Edits to a minibinder against copper resistance protein C

The target was copper resistance protein C, a bacterial protein involved in handling copper. The site lay mostly on strands, with Arg52, Thr54 and Ala55 on one side and Arg96, Val98 and the stretch from Gly102 to Val104 on the other. Loop residues Lys69, Ala100 and Asp101 bordered it.

Target sequence: MKIPSLVSGLALAAVGVTASAHAHLQKASPADGSVVTTSPSRIVLNFSEAARLTAASIQKGEQPRQNLKPLPASAAQQLSVPLPRLTPGSYSVSWRVVSADGHVMSGTLRFTLAPERAAEHPTQH

Starting binder: QFDFDENDRLFFRVVLDLYLRRLRERGRRPSPRGVRRFIRAIERALRRGGDFEFLEDIFASIFDQ

Predicted structure:
């Protein structure tokens, strides 16, 4: 038993997984570790069971963390939160949910916004 | 002494509502002592930056009965 499921390479993943809760993050958009070329309009979190999102925040690099609003008013398996227009850089999104059975889960996902270079660098042919 | 932001207040309300609902579903009434104990536990977790491991002990005690 020296091989904890924590060691699943997903310890780097969106969930930080060793939580034994009924609700865990299955999928995120943007995906954890991804590079996107356009500013995403929202964060979408898909959980294994319905949960209520009680906190969401975003941080660019090491700048002050900024709370996201509005949060969904109800518990759901798919939770989305609108994003402001982002500028190029690295981002960290932190979230906290409460499942219907009372488990509290939190996590962080990271993505990078890197605009398409062809549009920024006029081609000389 | 209670210095929480807007998300902390939302979390508090959501978790307290769940606690009271679970008591009601199990035919139990909240006691003043039980509610104060639960409220203090939430406040402590929020002061520690969202470490909620001990809240699960309280929930398990109530909801697994």
């Amino acid at each position: 038993m020296k091989i904890p499921s924590l060691v699943s390479g997903l310890a780097l993943a969106a969930v930080g997984v060793t939580a034994s809760a009924h609700a865990h993050l299955q999928k995120a958009s943007p995906a954890d570790g991804s590079v996107v070329t356009t500013s995403p309009s929202r964060i979408v979190l898909n959980f294994s069971e319905a949960a209520r999102l009680t906190a969401a925040s975003i941080q660019k690099g090491e700048q002050p963390r900024q709370n996201l609003k509005p949060l969904p008013a109800s518990a759901a398996q798919q939770l989305s939160v609108p994003l402001p227009r982002l500028t190029p850089g690295s981002y960290s999104v932190s979230w906290r949910v409460v499942s219907a059975d009372g488990h509290v889960m939190s996590g962080t996902l990271r993505f990078t916004l890197a605009p398409e270079r062809a549009a920024e660098h006029p081609t000389q042919h | 002494q209670f210095d929480f932001d807007e998300n902390d207040r939302l979390f508090f309300r959501v978790v307290l509502d769940l606690y009271l609902r679970r008591l009601r579903e199990r035919g139990r009434r909240p006691s003043p002592r039980g509610v104060r104990r639960f409220i203090r536990a939430i406040e402590r977790a929020l002061r520690r930056g969202g470490d909620f491991e001990f809240l699960e002990d309280i929930f398990a005690s109530i909801f697994d009965q």

The 65-residue binder met this surface with its first and third helices. Each variant was built from the working design, the best found up to then, and compared with it. All structures, and every gain, loss or tie described here, were computed rather than measured.

The variant F11Y came out far behind in the prediction. The binder's Phe11, on the first helix, had rested against Thr54, Arg96, Val98 and Val104 of the target. With tyrosine, no reliable complex was modelled. The added hydroxyl may have been hard to accommodate among those largely nonpolar contacts, but there was no trustworthy structure to confirm it.

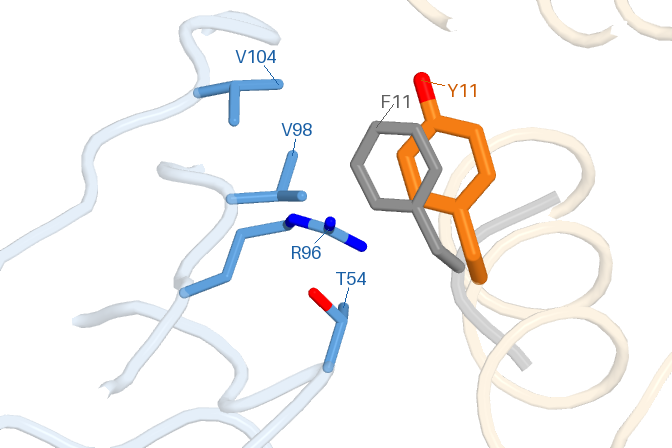
F11Y beside target Thr54, Arg96, Val98 and Val104, with the old side chain gray, the new one orange and the target's residues blue. In every panel, a dashed line is a polar contact in that particular model; the text goes by what most predictions agree on, which may be fewer bonds.

F11R was predicted to bind much more weakly, and it too had no dependable placement on the target. Arginine would have brought a positive charge close to the target's Arg96 and its two valines, plausibly a poor substitute for a nonpolar ring.

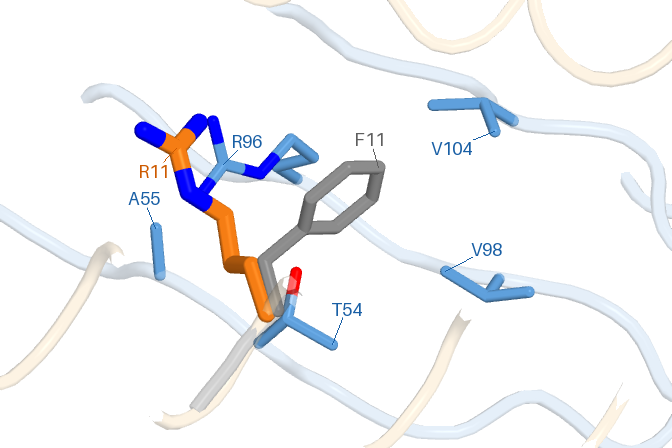
F11R laid onto the earlier design's pose, with target Thr54, Ala55, Arg96, Val98 and Val104.

Together, F11L and F52Q came out about level with the working design in the prediction. Leu11 kept Thr54 and Arg96 but gave up the valines, and the backbone of binder Asn7 gained a hydrogen bond to Arg96. On the third helix, Phe52 had touched Arg96 and Val104, whereas Gln52 touched only Val104. The tie could have meant neutral edits or opposing ones, and the pair was not kept.

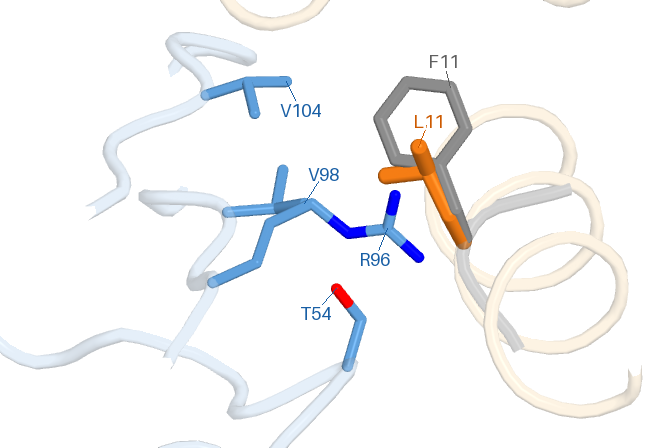
F11L near target Thr54, Arg96, Val98 and Val104, with the old binder laid onto the new pose.

Pairing F11W with F52T put the binder far behind in the prediction. Both phenylalanines had lain against Arg96 and Val104, and their replacement left no credible complex. Tryptophan might have crowded the interface and threonine might have covered too little of it, but their effects could not be separated.

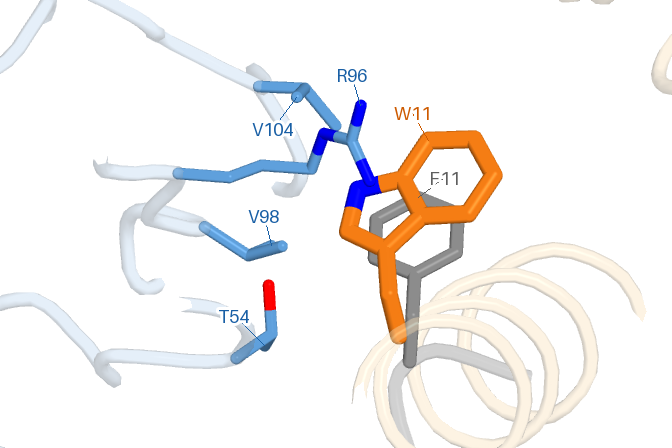
F11W with target Thr54, Arg96, Val98 and Val104.

F11L alone was predicted to bind more tightly. Leucine again held Thr54 and Arg96 without the ring's contacts to Val98 and Val104, and the hydrogen bond from the Asn7 backbone to Arg96 reappeared. The smaller side chain may have let the helix settle better against the strands. This also suggested that F52Q had cancelled a benefit in the earlier pair. The F11L variant became the working design.

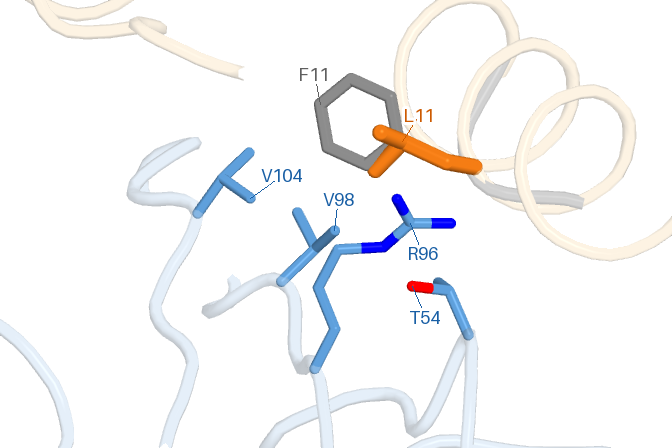
F11L among target Thr54, Arg96, Val98 and Val104, with the old binder superimposed on the new pose.

With E56L, the binder came out behind in the prediction. In the working design, Glu56 on the third helix both leaned on the target's His103 and hydrogen-bonded to it. Leucine preserved the contact but could not make the bond, and the binder shifted on the target. This position seemed to benefit from a polar group.

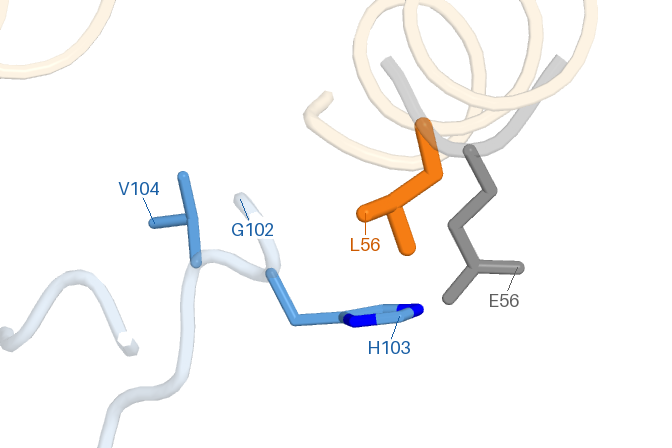
E56L beside target Gly102, His103 and Val104, with the old binder laid onto the new pose.

F59Y left predicted binding essentially unchanged. Phe59, further along the third helix, lay over the target's Gly102, where the lack of a side chain lets a ring approach the backbone. Tyrosine kept that contact and added a hydrogen bond to the Gly102 backbone, but binder Arg22 lost its bond to the backbone of Ala100. The two effects may have offset each other, and Phe59 stayed.

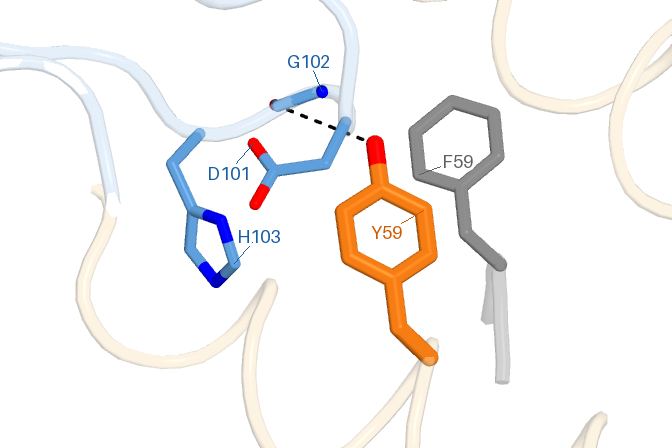
F59Y with target Asp101, Gly102 and His103.

For L11M, the prediction was much weaker binding. Methionine touched Thr54 and Arg96 just as leucine had, so the contacts did not explain the drop. Its longer, more flexible side chain may have fitted the space less well.

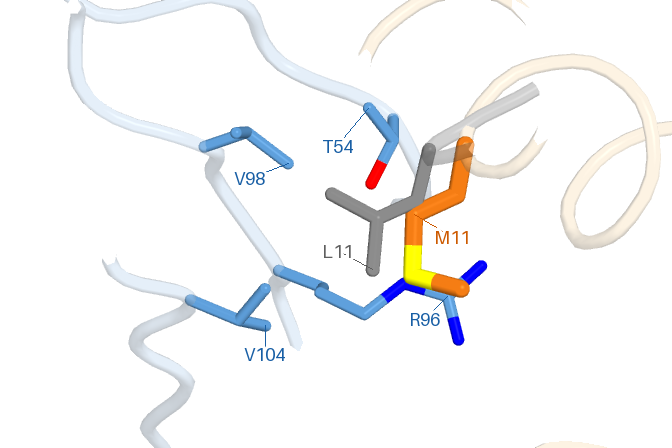
L11M with target Thr54, Arg96, Val98 and Val104.

E56N came out ahead in the prediction. Asparagine stayed against His103 but exchanged the glutamate's hydrogen bond to that residue for one to the backbone of Val104. A short amide is well suited to pairing with the exposed backbone of a strand, which may have accounted for the gain. Elsewhere, binder Phe52 came back against Arg96 while Leu18 slipped off Ala100. Asn56 joined Leu11 in the working design.

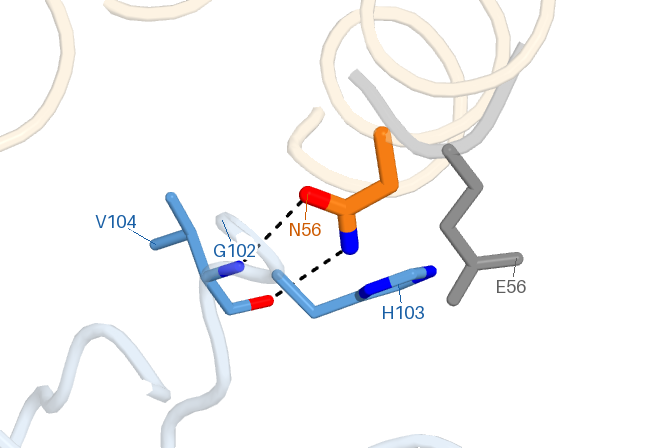
E56N near target Gly102, His103 and Val104, with the old binder laid onto the new pose.

The combination of L18W and R22L, both on the first helix, was predicted to bind far more weakly. Leu18 had only grazed Val98, Ser99, Ala100 and Gly102, and tryptophan made firmer contact with Ala100. Arg22, however, had been hydrogen-bonded to the backbone of Asp101, and leucine found no lasting partner. The third helix also lost the Phe52 contact with Arg96 and the Asn56 bond to Val104. Either the added bulk or the missing polar link could have disturbed the fit.

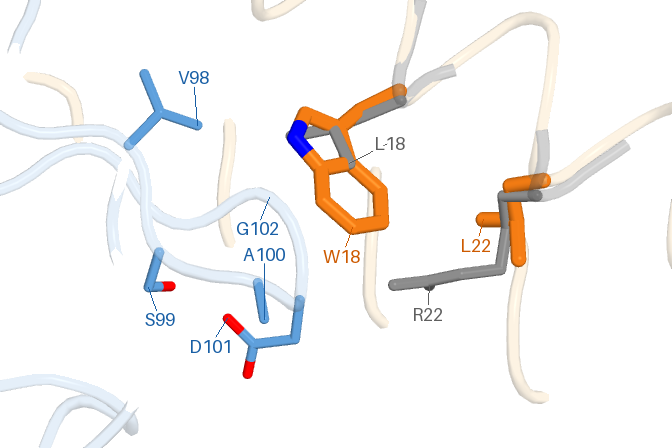
L18W and R22L beside target Val98, Ser99, Ala100, Asp101 and Gly102.

L11M, now made in the design carrying Asn56, came out behind in the prediction. In this background leucine and methionine both reached Thr54, Arg96 and Val104. Once more the contacts offered no explanation, though leucine had now been preferred in two settings.

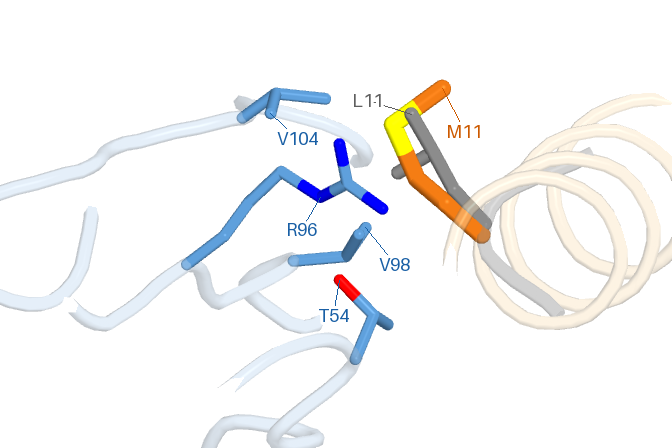
L11M shown against target Thr54, Arg96, Val98 and Val104.

A variant with L10F and F59L fell far behind in the prediction. Binder Leu10 had rested on Thr54 and Phe59 on Gly102, and after the swap the complex could not be modelled with confidence. Both positions had remained hydrophobic, so shape or size probably mattered, but neither edit could be singled out.

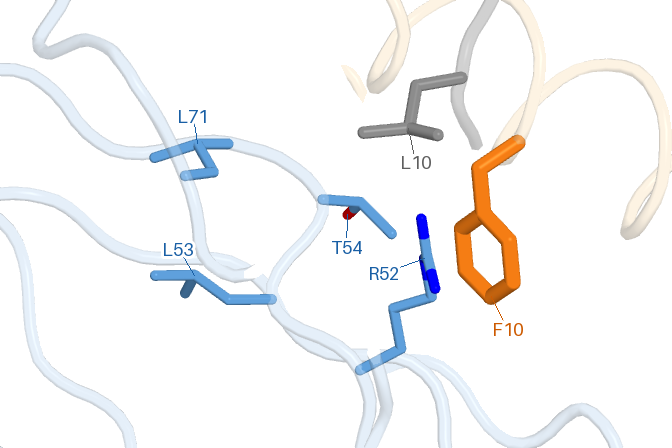
L10F with target Arg52, Leu53, Thr54 and Leu71.

F59E was predicted to bind more weakly. Where the ring had covered Gly102, glutamate made no persistent contact with the target. Phe52 also left Arg96, and Asn56 lost its bond to the Val104 backbone. Since tyrosine had been tolerated here, a ring at position 59 appeared to help seat the third helix. A negative charge near the target's Asp101 may have added to the cost.

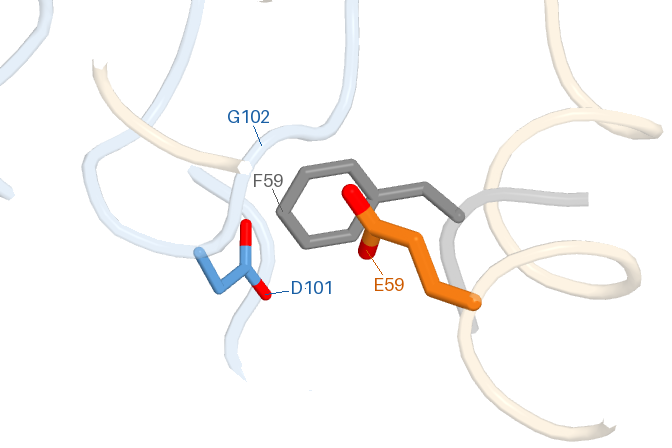
F59E beside target Asp101 and Gly102.

L11I came out far behind in the prediction. Leucine's contacts with Thr54, Arg96 and Val104 gave way to a model with no reliable binding arrangement. Isoleucine has the same atoms but branches closer to the backbone, which constrains it in a helix. The position thus seemed sensitive to shape as well as to size and polarity.

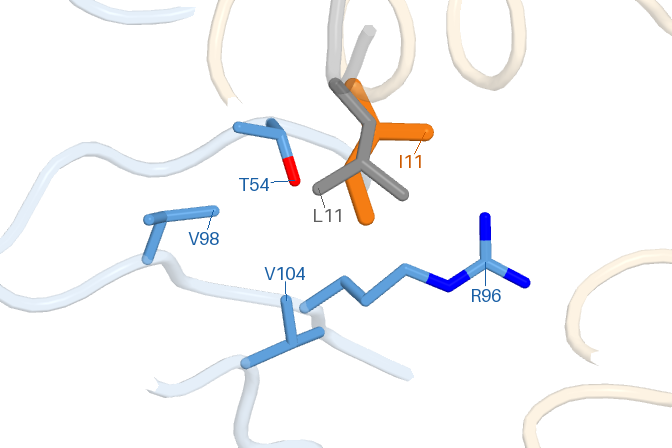
L11I with target Thr54, Arg96, Val98 and Val104.

Weaker binding was predicted for V15A. The binder's Val15, one helical turn beyond Leu11, had touched the target's Val98, and alanine made no stable contact. It was probably too short to cover that nonpolar surface.

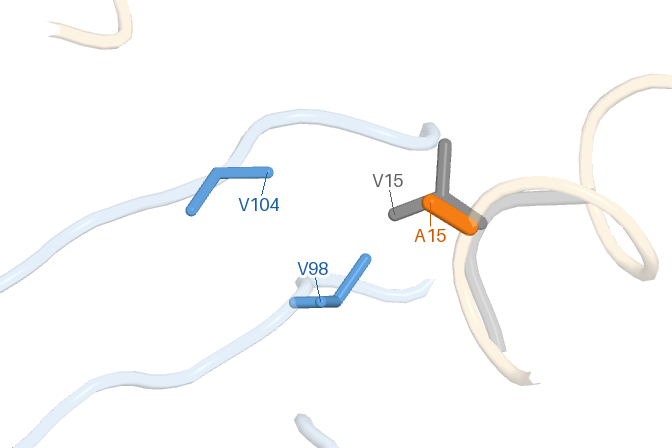
V15A beside target Val98 and Val104.

N7D and V15L together were predicted to bind more tightly. Near the start of the first helix, Asp7 kept the asparagine's contact with Ala55 and its backbone bond to Arg96, and added a salt bridge to the target's Lys69. Leu15 reached Val104 as well as Val98. The charge pairing and the wider hydrophobic contact were both plausible contributors, and neither was tested alone. Both edits entered the working design.

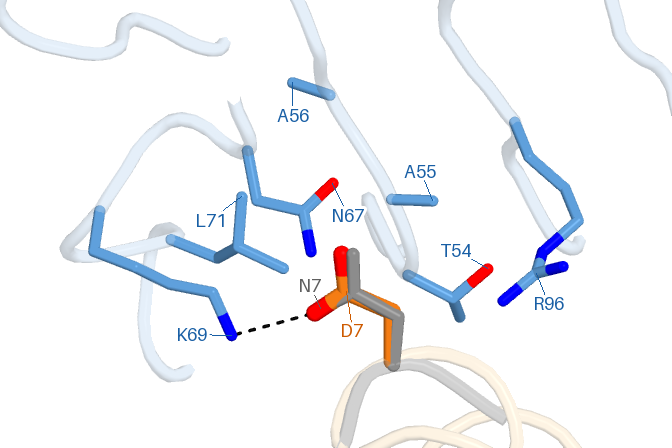
N7D with target Thr54, Ala55, Ala56, Asn67, Lys69, Leu71 and Arg96.

L15A put the binder far behind in the prediction. Leucine had spanned Val98 and Val104, and with alanine no convincing complex remained. Along with V15A, this suggested that position 15 needed enough nonpolar bulk to reach the target's valines.

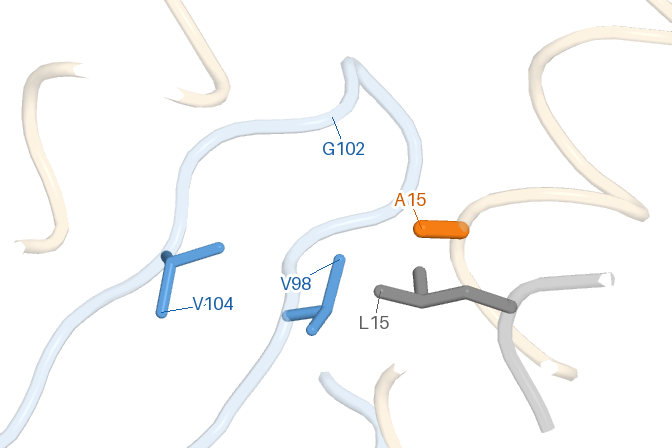
L15A with target Val98, Gly102 and Val104.

The L18Y variant was predicted to bind more weakly. Leu18 had only brushed the turn around Ala100, whereas tyrosine lay against Asp101 and Gly102 and hydrogen-bonded to the Asp101 backbone. These added contacts did not account for the loss. A large ring may have been awkward here, which would also fit the earlier pair containing tryptophan.

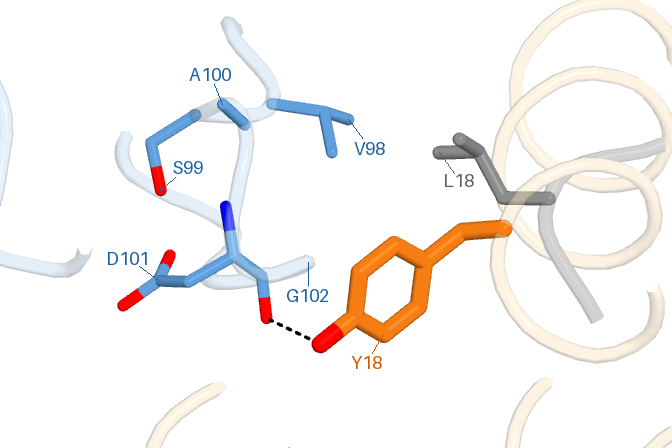
L18Y beside target Val98, Ser99, Ala100, Asp101 and Gly102.

D7Q with L18I came out ahead in the prediction. Gln7 gave up the salt bridge to Lys69 but kept the Ala55 contact and the backbone bond to Arg96. Its longer side chain also touched Asn67 and Leu71 and hydrogen-bonded to the backbones of Ala56 and Leu68, as an amide that both donates and accepts can do. Ile18 settled onto Gly102, which leucine had only skimmed. Elsewhere in the binder, Asp5 bonded to Asn67, Arg21 bonded to the Ala100 backbone and Leu15 reached Gly102, while Leu11 lost Val104. The credit could not be divided between the edits, and both were kept.

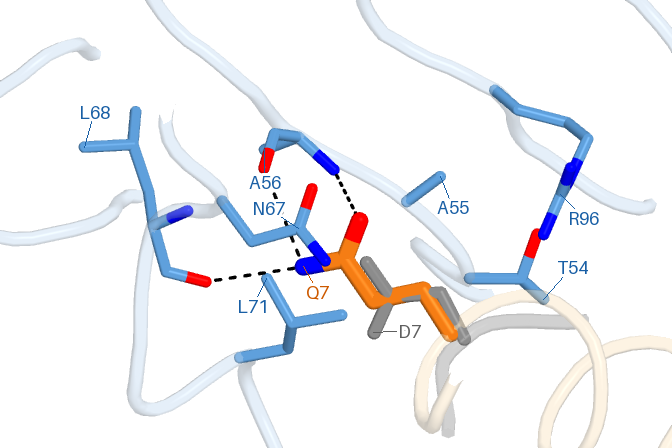
D7Q with target Thr54, Ala55, Ala56, Asn67, Leu68, Leu71 and Arg96.

That variant was the best overall. It differed from the start by N7Q, F11L, V15L, L18I and E56N, had a confidently modelled interface, and came out far ahead of the starting binder in the prediction.

Final binder: QFDFDEQDRLLFRVLLDIYLRRLRERGRRPSPRGVRRFIRAIERALRRGGDFEFLNDIFASIFDQ

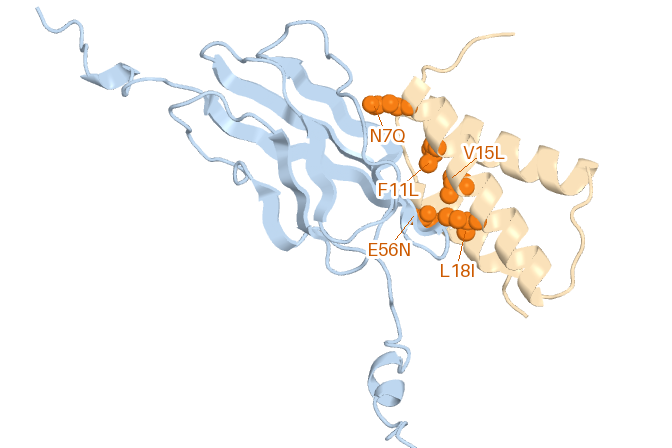
The whole final complex, with the target pale blue, the binder pale orange and the side chains that differ from the start as orange spheres.

For this target, the predictions favored a first helix with mid-sized aliphatic side chains over Thr54, Arg96, Val98 and Val104. Binder position 11 was especially selective: leucine did best, phenylalanine was workable, and methionine, isoleucine, tyrosine and arginine all fared worse. Position 15 needed more than alanine, with leucine in the best design. Leu10 and Val14 completed the patch, though neither was tested alone.

On the third helix, the predictions favored asparagine at 56, within hydrogen-bonding reach of His103 and the Val104 backbone, and phenylalanine or tyrosine at 59 over Gly102. Leucine at 56 and glutamate at 59 were choices to avoid. Phenylalanine at 52, against Arg96 and Val104, appeared preferable to glutamine.

Around the edges, the best model placed Gln7 against the backbones of Ala56 and Leu68, Asp8 in a salt bridge with Arg96, a compact Ile18 on Gly102, and Arg21 and Arg22 against the backbones of Ala100 and Asp101. The evidence for these came from paired edits or modelled contacts alone. The predictions argued against large rings at 18 and, more generally, favored side chains that fitted their space over those that simply added contacts.